The target is a maltokinase N-terminal cap domain-containing protein from Corynebacterium: MMAGMDKLFSACGFDFLDTEELVADLPAERTLWDAPAFDQVRYYADPSGIAVTAMEYEGEWTVLPSFRSGEDVEATLYRAMPFIGILEMEDFRWAVLSDAPFTLPTGNPVGGEKLRGRVRPAVVALDYELTEPAEFSLRSPATERFYQNYKPSLLNPQVELAGTVNNVEKKTNEFGGGEFWVCEIDGLPLIVDAPVEAGQGIRAHGIALCATEYWD

The starting design is a 63-residue minibinder: MSVFELVKQLLIDNGMEDLLPEIKLERFMAKLFIKIWKLFVEKGIDFTEASKIVFDELGSKDN

Co-folded model of the target and the binder:
Amino acid sequence: MMAGMDKLFSACGFDFLDTEELVADLPAERTLWDAPAFDQVRYYADPSGIAVTAMEYEGEWTVLPSFRSGEDVEATLYRAMPFIGILEMEDFRWAVLSDAPFTLPTGNPVGGEKLRGRVRPAVVALDYELTEPAEFSLRSPATERFYQNYKPSLLNPQVELAGTVNNVEKKTNEFGGGEFWVCEIDGLPLIVDAPVEAGQGIRAHGIALCATEYWD
Amino acid sequence: MSVFELVKQLLIDNGMEDLLPEIKLERFMAKLFIKIWKLFVEKGIDFTEASKIVFDELGSKDN
Repeated sequence: MMAGMDKLFSACGFDFLDTEELVADLPAERTLWDAPAFDQVRYYADPSGIAVTAMEYEGEWTVLPSFRSGEDVEATLYRAMPFIGILEMEDFRWAVLSDAPFTLPTGNPVGGEKLRGRVRPAVVALDYELTEPAEFSLRSPATERFYQNYKPSLLNPQVELAGTVNNVEKKTNEFGGGEFWVCEIDGLPLIVDAPVEAGQGIRAHGIALCATEYWD
Repeated sequence: MSVFELVKQLLIDNGMEDLLPEIKLERFMAKLFIKIWKLFVEKGIDFTEASKIVFDELGSKDN
């Protein structure tokens, strides 16, 4: 199983080989020509709940996934590192991929401007295993170290998630062509690439996503 | 010190002050993110390591 693009996008139900192939067929539901830092930004939200933000920089495209389904919560976001946000909820904080990273104000652990609003957090599993039922646990080791040391090269959106699956929905990514499953664990969506059953325990290493109100 | 202040200082240290205006700095920061993202997604390099590679390269004029 390949790491990176294939795992992340494959788990979200995409069967494209690379970013250029994905963008070439991407429906242009919304296009921004004046987005900060980018020559063009395109956005597509699939009926499955998966969405992509595609950003063009000097002829090259970068694609970020997001997940717009699930319960929204109030939180704050800021950009502590280029295009990687920190999602803050009460005392919980973790690095996320935002569906509109170019809109996040620059901040840091102790201050700076932050954006408050409603968000939909999710995790896409890069690796996981089924376990006995377990208590909910979500950790971002990189975010923990970031607040201890405040070194920008340490921040990343990887998380460790464990818990018991409460609900499972099978989805078909209409644009991407593939299937994926959404597991609900203590109210948090976990996207996996194979069927799981409610009542099973799971332990996953994944990428934290955050859908924002920007595209509403 | 914020990531943006770190990058500004590295730009100054490398004689690249013409990138300090806000618009140019934002574009340069986007370039850094794209490099990190490609190492992570396309090369399978851990995100933390990818970030270190890119920031270490910024400290060198030759990349």

The site is largely hydrophobic, with polar residues alongside. Binder helix 2 lies across target F38, Y57, L64 and P82 to I84, and forms salt bridges with target D39, E58 and R79. Helix 1 sits by target M81 and P152, while helix 3 follows target S153 to Q158.

All structures and binding effects here are computed and would need confirming by experiment. Each candidate makes one or more swaps in the template, the best binder so far.

## Candidate 1: V3R/K31D/F33L

Binder V3 in helix 1 touches target A80 to P82 and P152. In helix 2, K31 meets target Y57, and F33 meets target L64 and P82 to I84. Predicted affinity is far lower than the template's. No reliable binding arrangement emerges. Charge at a nonpolar contact may contribute, but the three swaps cannot be separated.

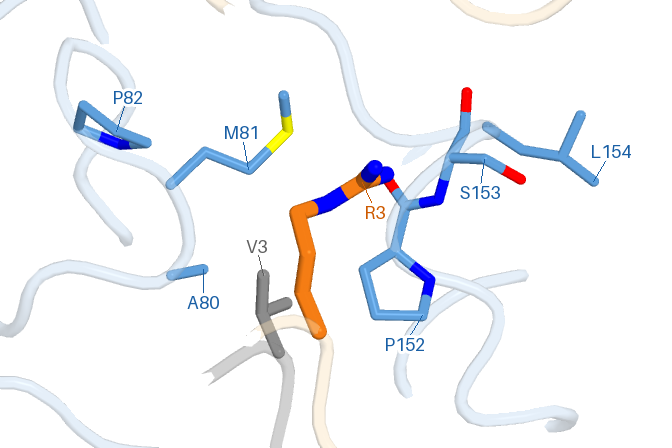
V3R beside target M81, P82 and P152, with the old side chain gray, the new one orange and target residues blue. The close-ups each come from a single predicted structure, whose polar contacts are dashed; the text follows the consensus of the predictions, so the two can differ.

## Candidate 2: S2E/A30V/F33P

Binder S2, in a loop, makes no lasting contact, while A30 rests against target F38, Y57 and F83, a turn from binder F33. These swaps yield a binder expected to grip far less firmly. Its placement is uncertain. Proline may distort helix 2, or valine may crowd the target.

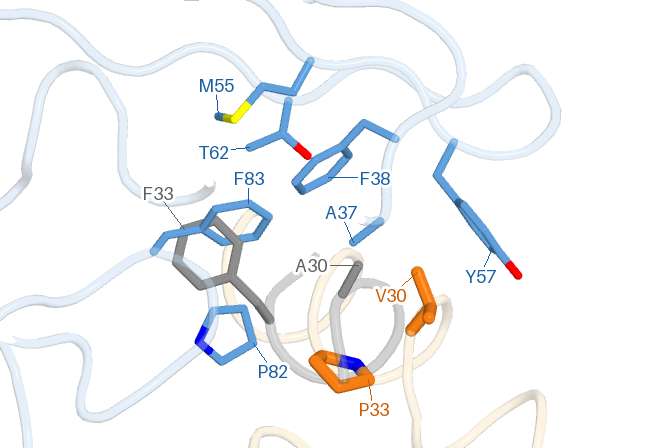
F33P and A30V near target F38, Y57 and F83.

## Candidate 3: M29I

Binder M29 in helix 2 leans on target P82. Of template and variant, neither is predicted to bind better, so the template stays. Isoleucine keeps the contact, suggesting that either hydrophobic shape serves.

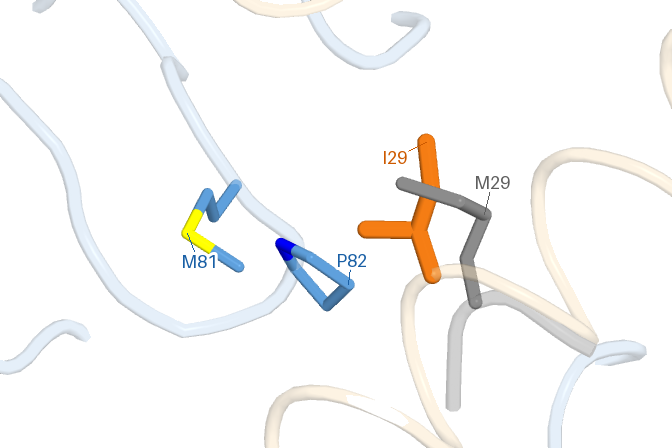
M29I beside target M81 and P82.

## Candidate 4: F33Y/I34L/V41T

Along binder helix 2, F33 lies against target L64 and P82 to I84, I34 against target Y57, and V41 against target G4 and M5. Built into the template, these swaps preserve predicted binding and are not kept. Tyrosine trades target L64 and I84 for M81, leucine adds target F38 and T62, and threonine retains a backbone hydrogen bond to target M5. Gains and losses may cancel.

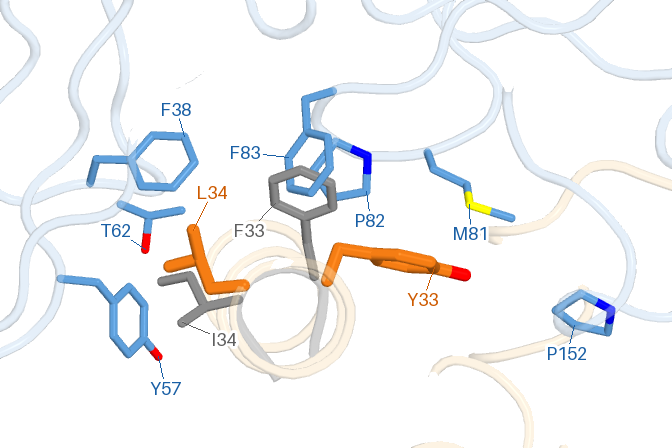
F33Y and I34L among target F38, Y57, M81 and F83.

## Candidate 5: F40W

Binder F40 in helix 2 contacts target I207. Computed affinity is similar, and the template stands. Tryptophan holds the same contact, while binder K38 reaches target E60. There appears to be room for a larger ring, but no reward.

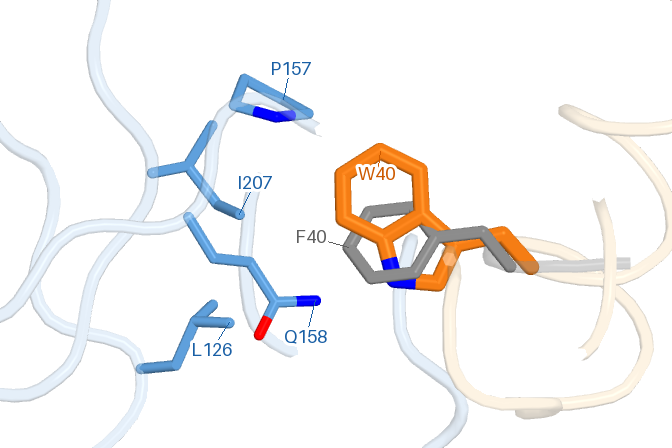
F40W near target L126 and I207.

## Candidate 6: F28D

Binder F28 in helix 2 only grazes target Y57. The swap gives a binder modelled to hold less firmly than the template. Aspartate finds no stable partner, so contacts explain little. Its poor helix propensity may be responsible.

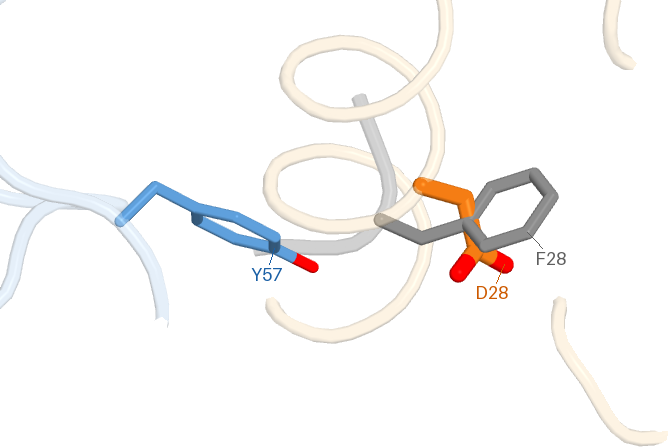
F28D beside target Y57.

## Candidate 7: K52I

Binder K52 in helix 3 lies at the fringe of target S153. Of the two designs, the variant is the better predicted binder and becomes the template. Isoleucine is just as peripheral, but binder L6 gains target Y150 and binder F55 gains target M81. The benefit may be indirect, through how the helices settle.

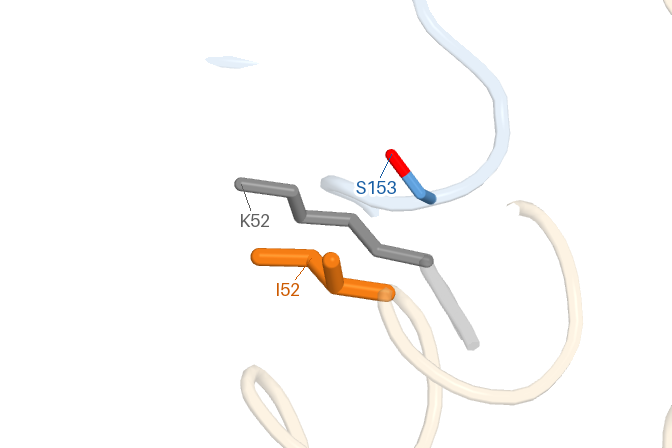
K52I beside target S153.

## Candidate 8: V41W

In this template, binder V41 brushes target G4 and D6. Introducing tryptophan loosens predicted binding. The ring meets target M5, while binder R27 loses its salt bridge to target E58. Bulk at this end of helix 2 may shift the other end.

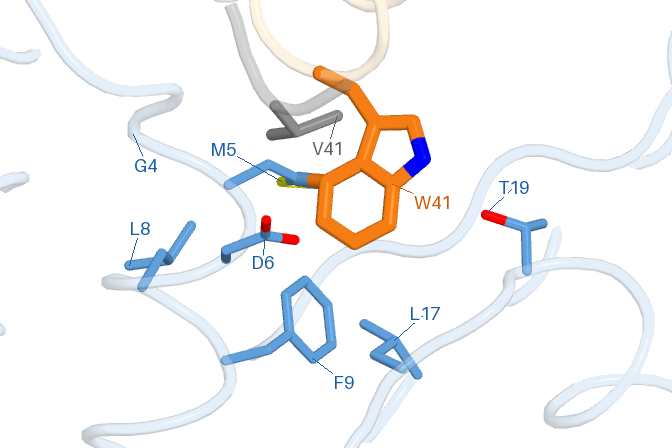
V41W among target G4, M5 and D6.

## Candidate 9: F40H

Binder F40 now rests on target L126 and I207. Predicted affinity falls far below the template's. Histidine leaves both partners and only skims target G4 and M5. Binder R27 also loses its salt bridges and its backbone hydrogen bond to target Y57. Since tryptophan is tolerated, this patch probably needs a large, hydrophobic side chain.

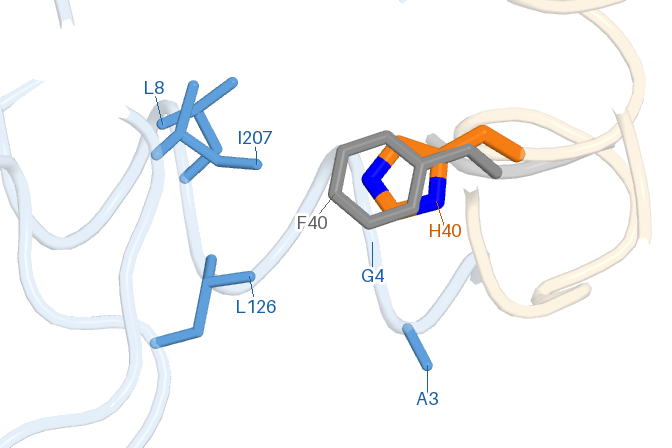
F40H near target G4, L126 and I207.

## Candidate 10: F4L/L6E/I34F

In binder helix 1, F4 touches target T106, and L6 touches target F146, Y150 and P152. Binder I34 meets target Y57 and F83. The resulting binder is expected to grip less firmly. Leucine scarcely reaches target V110, glutamate leaves the aromatic patch to hydrogen-bond with target S153, and phenylalanine spreads toward target E60 to T62. Lost hydrophobic packing at position 6 is one plausible cause.

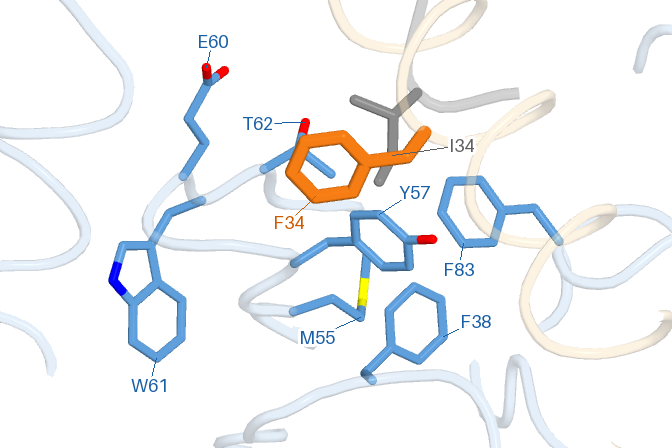
I34F among target Y57, E60, W61 and T62.

## Candidate 11: F33S

Binder F33 here lies against target F83 and I84. Neither design comes out ahead in predicted binding, so phenylalanine stays. Serine touches target P82 and F83, while binder W37 and F47 pick up target F83 and I84, respectively. These neighbors may compensate for the missing ring.

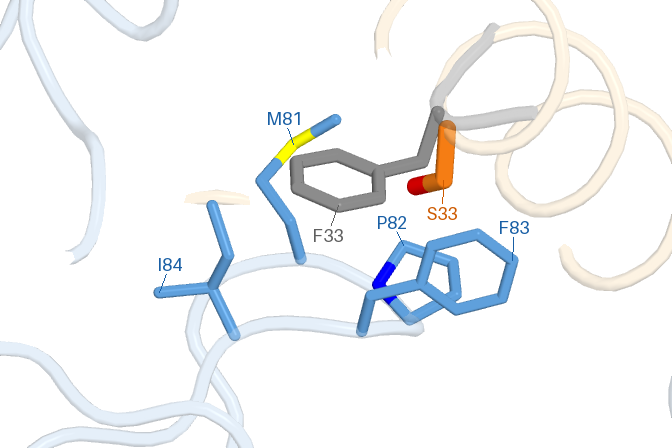
F33S beside target P82, F83 and I84.

## Candidate 12: W37F/E42M/F47W

In binder helix 2, W37 sits among target L8, F9, T62, L64, P65 and L97 and hydrogen-bonds to the target V63 backbone, while binder E42 hardly reaches target T19. In helix 3, F47 covers target N156 to Q158. Together the swaps tighten predicted binding, and all three enter the template.

Binder F37 keeps target L8, F9, T62 and L64, binder M42 grazes target G4, and binder W47 adds target I84 and I207. Binder K38 gains a salt bridge to target E60 as binder R27 loses one to target E58. Wider hydrophobic coverage at position 47 may outweigh the lost hydrogen bond, though no swap is tested alone.

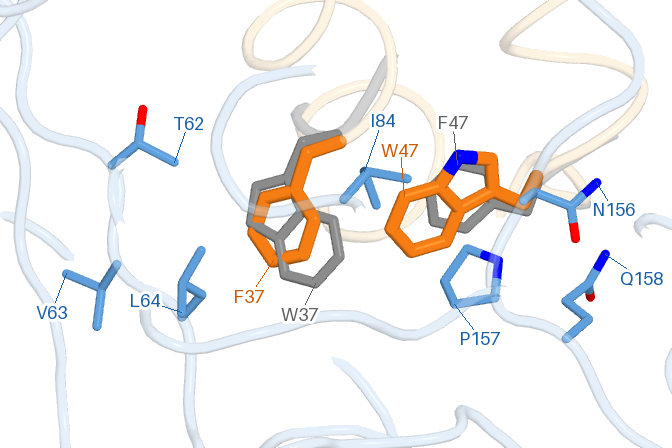
W37F and F47W near target T62, L64, I84 and P157.

## Candidate 13: S51H

Binder S51 in helix 3 nestles against target S153 and hydrogen-bonds to its backbone. Computed affinity is far lower than the template's. Histidine loses that bond and meets target L154 instead, while binder L6 parts from target F146 and Y150. The ring probably cannot fit where serine does.

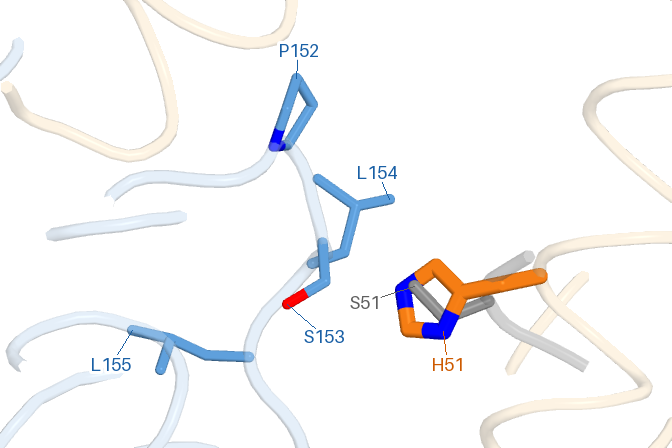
S51H beside target S153 and L154.

## Candidate 14: R27K/I34E/V41M

Binder R27 pairs with target D39 and touches target A37 and Y57. Binder I34 meets target F38 and Y57, and binder V41 meets target D6 and F9. The swaps yield a weaker predicted grip. Lysine loses the salt bridge and backbone hydrogen bond, glutamate makes only faint contact, and methionine reaches target M5, L8 and F9 as binder F37 loses that last partner. Any of the three could contribute.

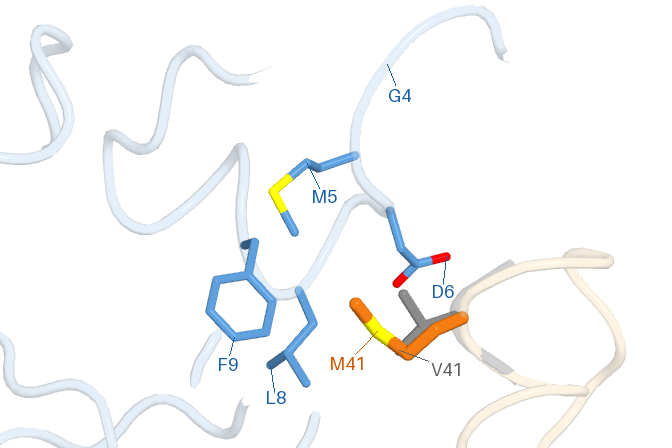
V41M among target M5, L8 and F9.

## Candidate 15: F4K

Binder F4 in helix 1 now touches target G107. Between template and variant, the predictions favor the variant, and the swap is kept. Lysine lies close to target R79, where like charges should repel, so the contacts do not explain the gain.

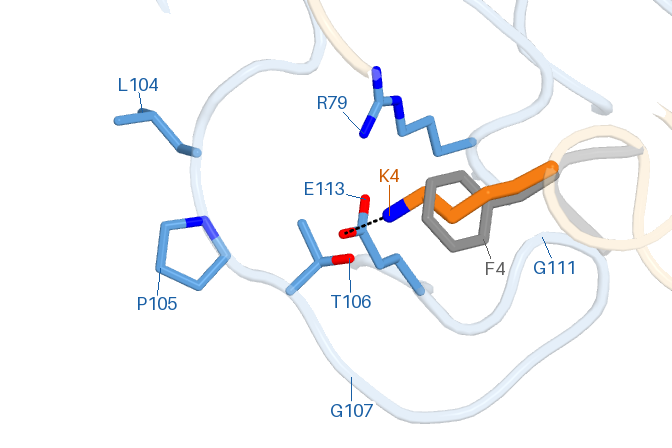
F4K near target R79, G107 and E113.

## What the predictions favor

The best design carries F4K/W37F/E42M/F47W/K52I and ranks far above the start, with a confidently modelled interface: MSVKELVKQLLIDNGMEDLLPEIKLERFMAKLFIKIFKLFVMKGIDWTEASIIVFDELGSKDN

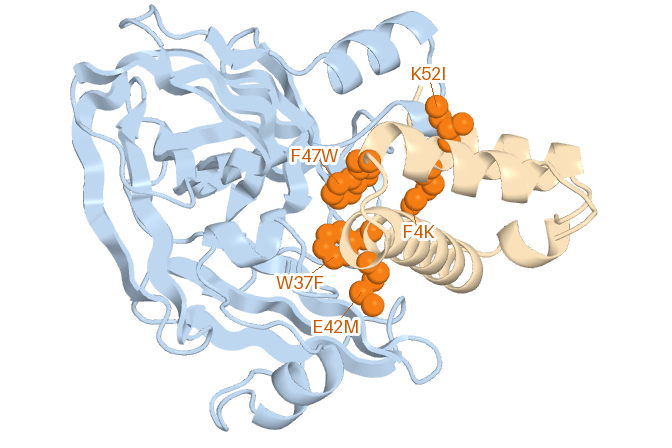
The final complex, with the target pale blue, the binder pale orange and side chains that differ from the start as orange spheres.

The predictions favor a hydrophobic face on binder helices 2 and 3. Position 40 needs a large nonpolar side chain against target L126 and I207. Phenylalanine at 37 and tryptophan at 47 suit the neighboring surface, though they are tested only together with M42. Serine at 51 offers a small hydrogen-bonding partner for target S153. Combined swaps suggest, less securely, keeping binder L6 and I34 hydrophobic against the target's aromatic rings, and binder R27 paired with target D39.

Binder positions 29 and 33 tolerate some change, while K4, F28 and I52 are preferred for reasons their direct contacts leave unclear. The predictions argue against histidine at 40 or 51, tryptophan at 41, aspartate at 28 and, more tentatively, proline within helix 2.